# Mutations in a minibinder against a Hyphomicrobiales host attachment protein

The target is a host attachment protein from Hyphomicrobiales.

Target sequence: MQEDIMRRETTWVVVADGARARILEALGVGAGLRQIENGTMAGSRDLASEIGSDRPGRSYESVGGQHHAVEPHTPVRESLERAFIEAVIDRLVEAKKAGQFDRLVFVAAPHALGAFRALAPEALQQKVVGTLDKDLTREPNEAIAEAVRAFAPV

Starting binder sequence: EEERYRAGDGSKYYARTYRIRLEDGKEYYLTRLILEKRGKIVVYYLLVPASEDYRERFREFLRRILEAQ

Structure prediction before any mutation:
């Protein structure tokens, strides 16, 4: 009856930086977080991925700006981080379309949070009920739950 | 532009290519490849000078990734 008449709101917690993300589901007050299936995303820094003629590895370090009169130069690292956050956004958009969550807490290092705000569609951003400007990608679920308790039933 | 594909073993992959200008003043195509495998999502990057055919390079790159599975 409860599931048939009133559906409980599902809250997801995303923790991200420019190279990795974890997607977790809040299980209820006092019940903590569970990582969802296909909820671990990692950029190629964890795997060797330099491809092309005589490019055995890529440096993600900024090499400094070059000036062009009217066009900005983008460090390769910033381009990779933006592309990674778009991948996270795409994953969330597909999950929302599939009805897998109703509310979102987005926890990320400043650059990744900024990219999310700039790139995420308005429909996805409207599901955000909290943000935390911290890189918690390496923290255990218990620490993440404590950090987001003000926004999610954990 | 986003391209979606399914490998013969059932793996899903997606690619999107950006045209970017790097700090050396030259333009490149950056292709982001997303591969779903073993319950995880892995993101690969391919960087190709804009003077080259990035689609041909991507096909070779993708073949290597899929064969390494």
């Amino acid at each position: 009856m409860q599931e048939d008449i009133m559906r409980r709101e599902t809250t997801w917690v995303v923790v991200a930086d420019g190279a990795r993300a974890r997607i977790l589901e809040a299980l209820g007050v006092g019940a903590g977080l569970r990582q969802i299936e296909n909820g671990t995303m990692a950029g190629s820094r964890d795997l060797a991925s330099e491809i092309g003629s005589d490019r055995p590895g890529r440096s993600y370090e900024s090499v400094g700006g070059q000036h062009h009169a009217v066009e900005p130069h983008t460090p390769v690292r910033e381009s990779l981080e933006r592309a990674f956050i778009e991948a996270v956004i795409d994953r969330l958009v597909e999950a929302k379309k599939a009805g897998q969550f109703d509310r979102l807490v987005f926890v990320a290092a400043p650059h990744a949070l900024g990219a999310f705000r700039a790139l995420a569609p308005e429909a996805l951003q409207q599901k955000v009920v909290g943000t935390l400007d911290k890189d918690l990608t390496r923290e255990p679920n218990e620490a993440i739950a404590e950090a987001v308790r003000a926004f999610a039933p954990v | 532009e986003e391209e979606r594909y399914r490998a013969g073993d059932g793996s899903k992959y997606y690619a999107r290519t950006y045209r970017i200008r790097l700090e050396d003043g030259k333009e490149y195509y950056l292709t982001r490849l997303i591969l779903e495998k073993r319950g995880k999502i892995v993101v690969y990057y391919l960087l190709v000078p804009a003077s080259e055919d990035y689609r041909e390079r991507f096909r070779e790159f993708l073949r290597r990734i899929l064969e390494a599975q």

All structures and binding outcomes described here are computed, and none has been measured.

## The binder's strands and the loop beside target P75

Binding is first examined for the binder mutant E23P, and the prediction is a loss relative to the template, meaning the best design so far. Glutamate and proline both rest against target P75 from this loop position, but the binder shifts on the target. Proline restricts the backbone, which may leave the loop less able to fit.

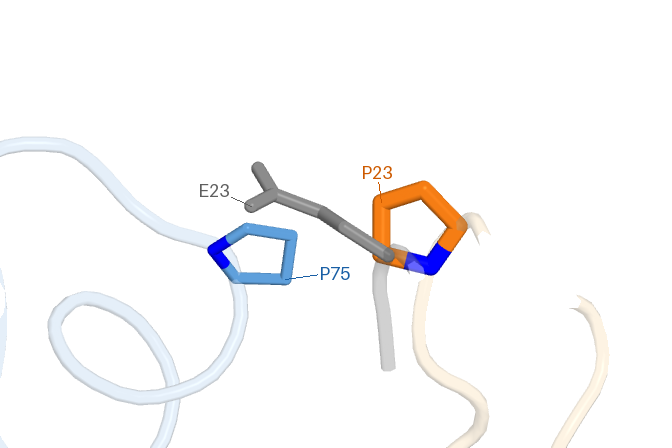
E23P beside target P75, with the old binder laid onto the new pose, the old side chain gray, the new one orange and the target residue blue. Here and below, any dashes link polar atoms that lie close in one sampled model; the text goes by what most predictions agree on, which may be fewer bonds.

I20V, compared with the template, produces much looser predicted binding. The isoleucine, in binder strand 2, only grazes target S79, yet with valine the binder cannot be placed reliably. So light a contact does not explain so large a loss.

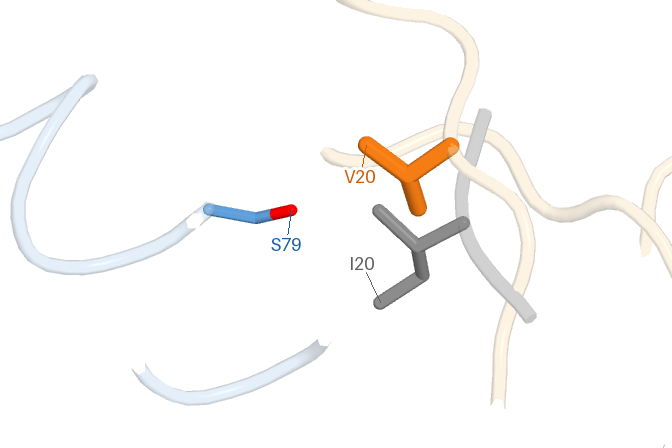
I20V with target S79.

For L47W, the model returns a large regression from the template. Binder L47, in strand 4, makes only glancing contact with target I51, and the mutant has no dependable placement. The bulky indole may be hard to accommodate in the original arrangement.

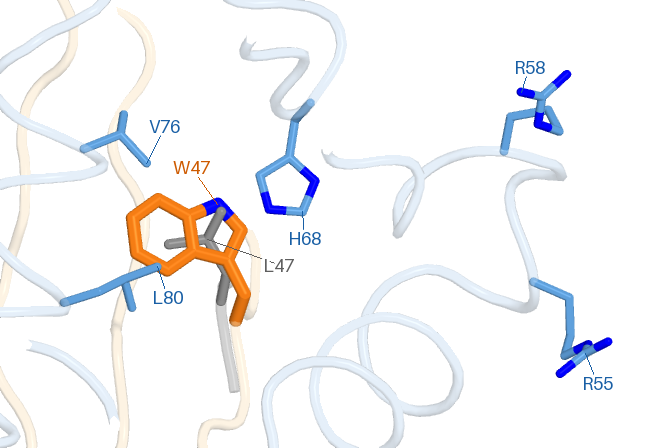
L47W with target R55, R58, H68, V76 and L80.

When L22T+F61L is examined, the predicted result is a loss relative to the template. Binder L22 in strand 2 lies against target V76, whereas F61 in the binder's helix has no lasting target contact. The mutant's position is uncertain. A smaller, more polar threonine may cover V76 poorly, but the two mutations cannot be separated.

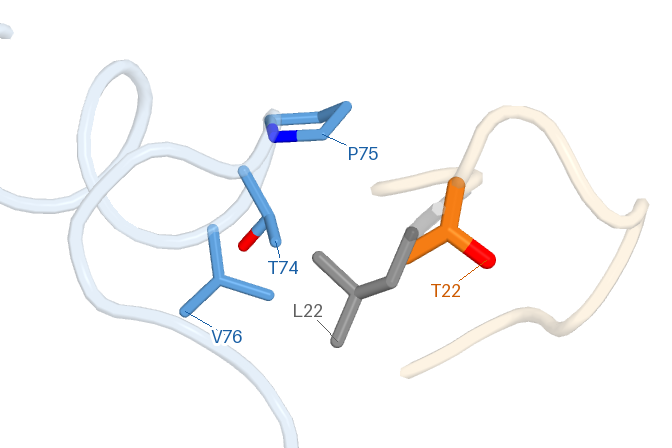
L22T with target T74, P75 and V76.

## The target's acidic helix face and neighbouring strand

R16L+K40I produces predicted binding about equivalent to the template's and is not kept. Leucine in binder strand 2 gives up the salt bridges of R16 to target E86 and D90. In strand 4, a backbone hydrogen bond from K40 to target N38 gives way to isoleucine resting on target T40. The binder shifts, losing further contacts with target A83 and N38 but also relieving a like-charge approach between its E2 and target D90. These changes may roughly cancel.

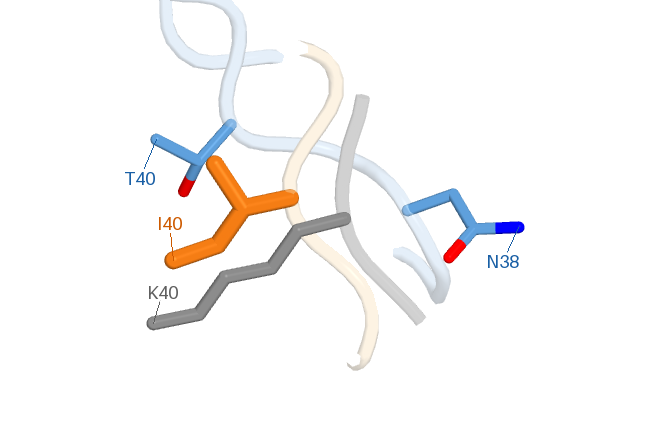
K40I with target N38 and T40.

With Y18K+Y44F, the computed outcome is an improvement, and this mutant becomes the template. Binder Y18 in strand 2 lies against target A83 and E86 and hydrogen bonds to the latter, whereas lysine forms a salt bridge with E86. In strand 4, the ring at position 44 loses its hydroxyl and changes partner from target L47 to S44. Binder E2 no longer sits near target D90, and contacts with target S79 and A87 lapse. A positive charge plausibly suits this acidic face, although neither mutation is tested alone.

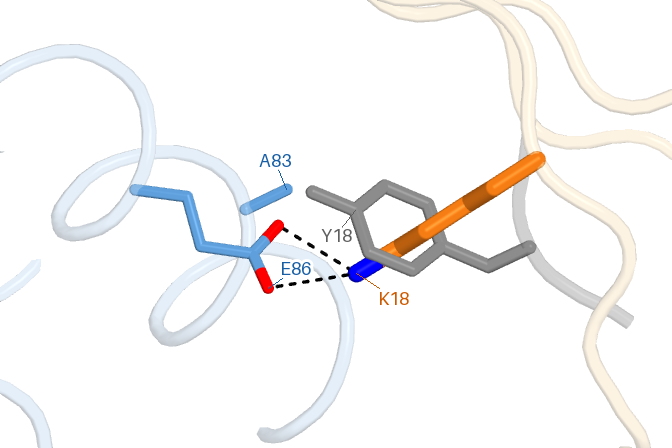
Y18K with target A83 and E86.

## The target loop around A48 and E50

Examination of R57Q gives a predicted loss relative to the new template. Arginine in the binder's helix lies against target E50, while glutamine holds no steady contact. The binder shifts, and its R32 regains contact with target A87. A long, positive side chain probably suits the acidic E50 better than a shorter, neutral one.

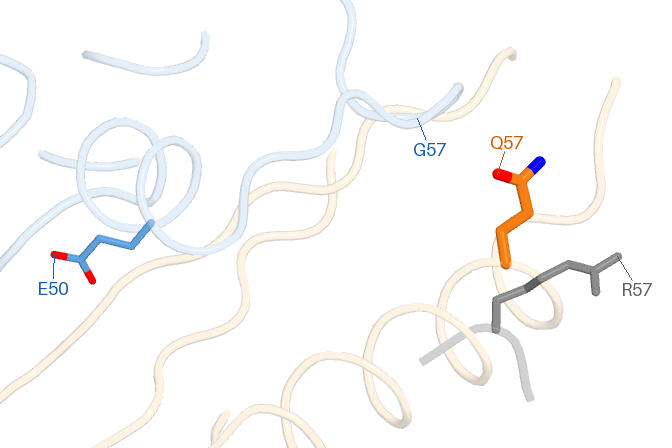
R57Q with target E50 and G57.

E23F+L46Y, set against the template, produces looser modelled binding. Phenylalanine preserves the binder loop's contact with target P75, but tyrosine in strand 4 loses the leucine's contact with target A48. Binder G39 also loses its backbone hydrogen bond to target N38, while binder K40 comes to touch target T40. A poorer fit along strand 4 is plausible, though either mutation could be responsible.

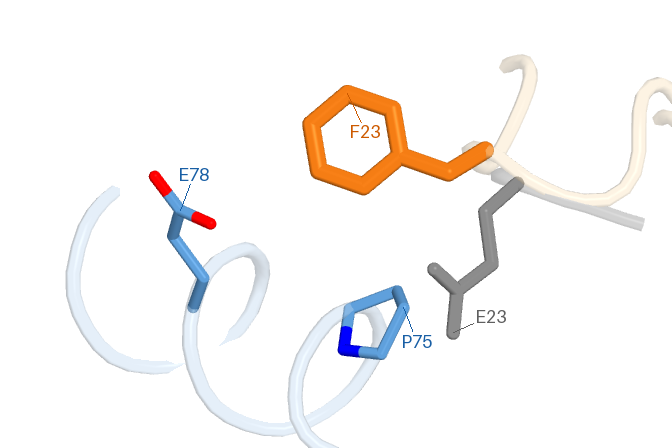
E23F with target P75 and E78, the old binder laid onto the new pose.

## Binder strand 4 and its flanking loops

For L47W+E52K, the prediction is a large regression from the template. In the current template, binder L47 pairs its backbone with target A48 and E50. Tryptophan instead makes backbone hydrogen bonds with target S53 and D54 and lies against R55, P56, V76 and L80. Binder K52 forms a salt bridge with target D54 where glutamate had no stable partner, and the backbone bond from binder G39 to target N38 is lost. The new contacts apparently fail to compensate for the original pairing, and the earlier L47W result makes tryptophan the likelier cause.

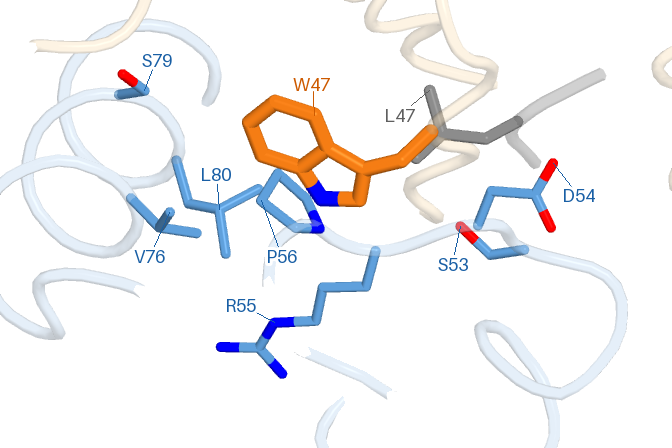
L47W with target S53, D54, R55, P56, V76, S79 and L80.

Binding is next examined for G39K+E52K, and the computed result is near parity, so the template stands. Binder loop residue 39 trades its backbone bond to target N38 for a light touch on N38 and T40, and K52 finds no lasting partner. As the binder shifts, its I41 leaves target N38 and its R32 reaches target A87. E52K appears tolerable here, which again points to tryptophan in the preceding mutant.

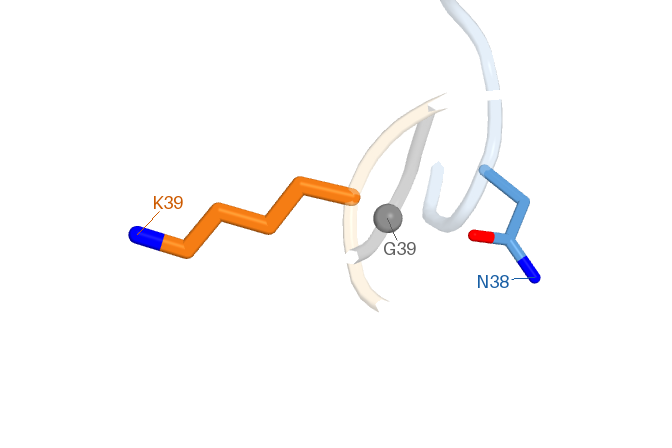
G39K with target N38.

E23T+Y45E produces far looser predicted binding than the template, with no trustworthy placement. Binder E23 rests on target P75, while Y45 in strand 4 lies against target G43 and L80 and pairs its backbone with A48. Putting a carboxylate in place of a ring at this largely nonpolar site is probably costly, although E23T may contribute.

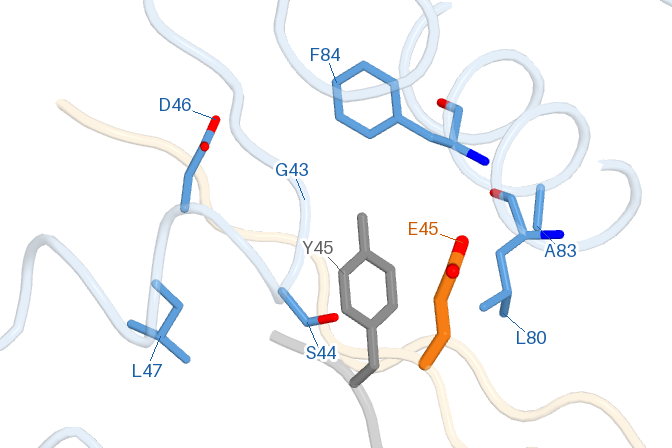
Y45E with nearby target residues, including G43, S44, L80 and F84.

## Target D90 and the rim of the interface

For R32A, the model returns a large improvement, and the mutant becomes the template. From binder strand 3, arginine touches target A83, hydrogen bonds to its backbone and forms a salt bridge with target D90. Alanine merely brushes A83. However, binder Y14 now lies against D90 and hydrogen bonds to it, and binder L30 regains target S79. The gain belongs to this mutation alone, perhaps because removing a bulky side chain lets the sheet settle against the target helix.

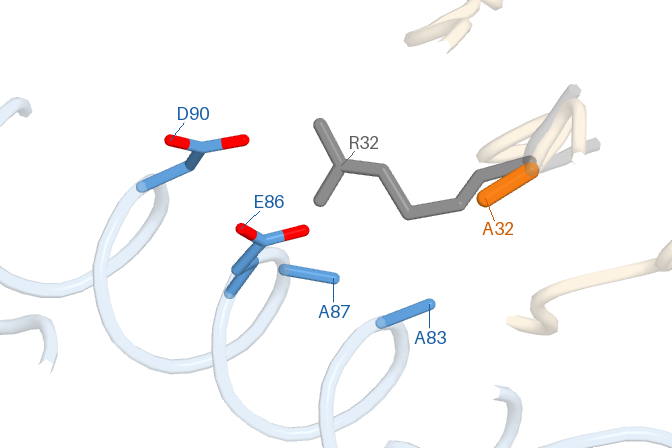
R32A with target A83, E86, A87 and D90.

When R38N is examined, the predicted result is approximate parity with the template, and the mutation is not kept. Neither residue at this binder loop position engages the target steadily. Binder K40 gains contact with target T40 and binder R57 a salt bridge with target E50, without evident benefit.

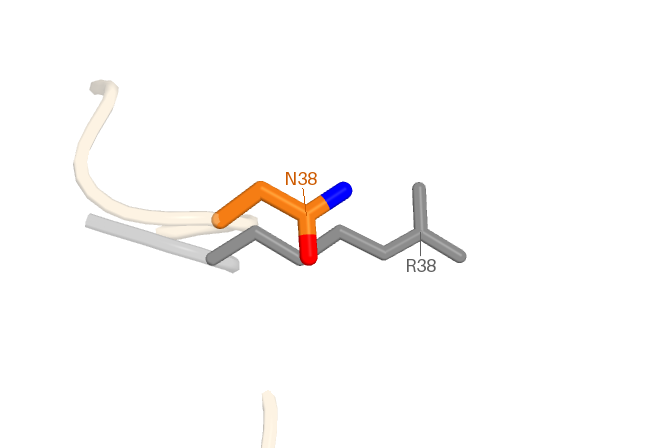
R38N, with no target residue close enough to be drawn.

E60R, compared with the template, produces roughly equivalent computed binding and is also left behind. This position in the binder's helix skims target I51 as glutamate and target E50 as arginine. It seems too peripheral for the charge reversal to matter.

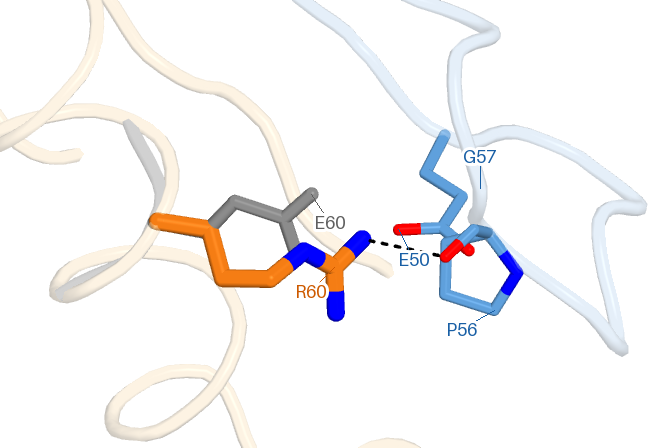
E60R with target E50, P56 and G57, the old binder laid onto the new pose.

With R16Y+L30Y, the modelled outcome is a large regression from the template. Binder R16 forms a salt bridge with target D90, and L30 in strand 3 fits against target S79 and L80. The mutant cannot be positioned with confidence. Since R16L+K40I tolerates the loss of arginine, crowding by tyrosine at position 30 is a reasonable suspicion, but that comparison involves a different template and substitution.

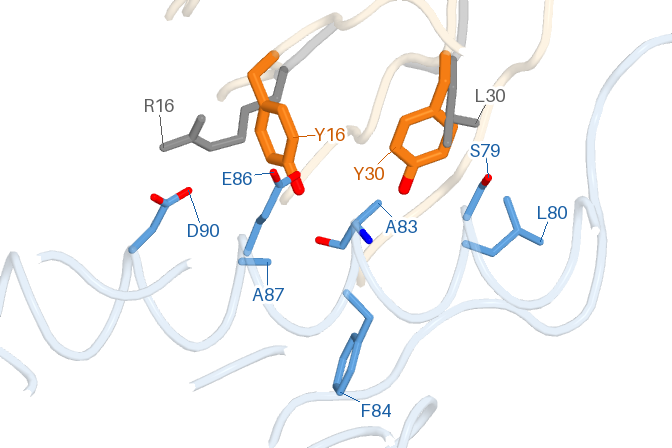
R16Y+L30Y laid onto the earlier design's pose, with target residues including S79, L80, E86 and D90.

Examination of E2I+V42T gives a predicted gain over the template, and both mutations are kept. Binder E2, in a loop, has no steady contact in the template, whereas isoleucine rests against target D90. Position 42 in strand 4 only grazes target A42 with either residue. Binder L47 gains a backbone bond to target E50, also seen in an earlier template, while binder E36 loses a hydrogen bond to target N38. Removing a negative charge near D90 may help, but V42T could share the credit.

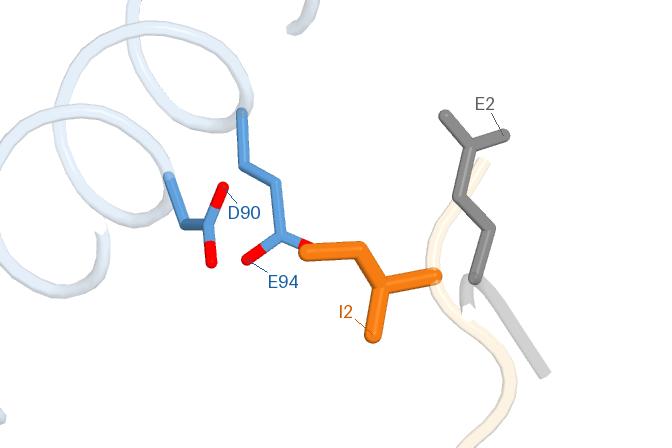
E2I with target D90 and E94.

## The interface as a whole

The best design overall carries E2I+Y18K+R32A+V42T+Y44F. It is predicted to bind far better than the starting binder, and its interface is modelled with confidence.

Final binder sequence: EIERYRAGDGSKYYARTKRIRLEDGKEYYLTALILEKRGKITVFYLLVPASEDYRERFREFLRRILEAQ

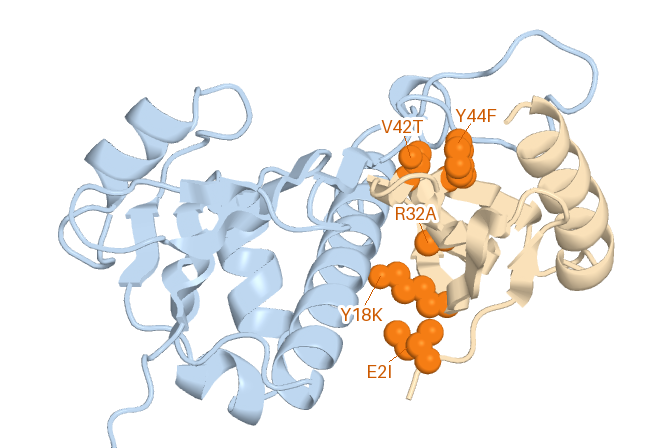
The whole final complex, with the target pale blue, the binder pale orange and the side chains that differ from the start as orange spheres.

The predictions favor a binder whose strand 4 pairs with the target backbone, through I41, V43, Y45 and L47, along the stretch from target T40 to E50. Hydrophobic side chains accompany this pairing: binder V43 meets target F84, Y45 meets L80, and L46 and F61 meet A48. Binder leucines 22 and 30 cover target V76, S79 and L80.

Opposite the target's acidic residues, the predictions favor positive or neutral side chains. Binder R4, R16, K18 and R57 pair with target E94, D90, E86 and E50 respectively, while binder I2 and Y14 lie against D90. At binder position 32, however, small alanine is strongly preferred to arginine despite the lost salt bridge.

In the binder, the predictions argue against tryptophan at 47, valine at 20, proline at 23 and glutamine at 57. Less certainly, because they appear only in double mutants, they also disfavor threonine at 22, glutamate at 45 and tyrosine at 30 or 46.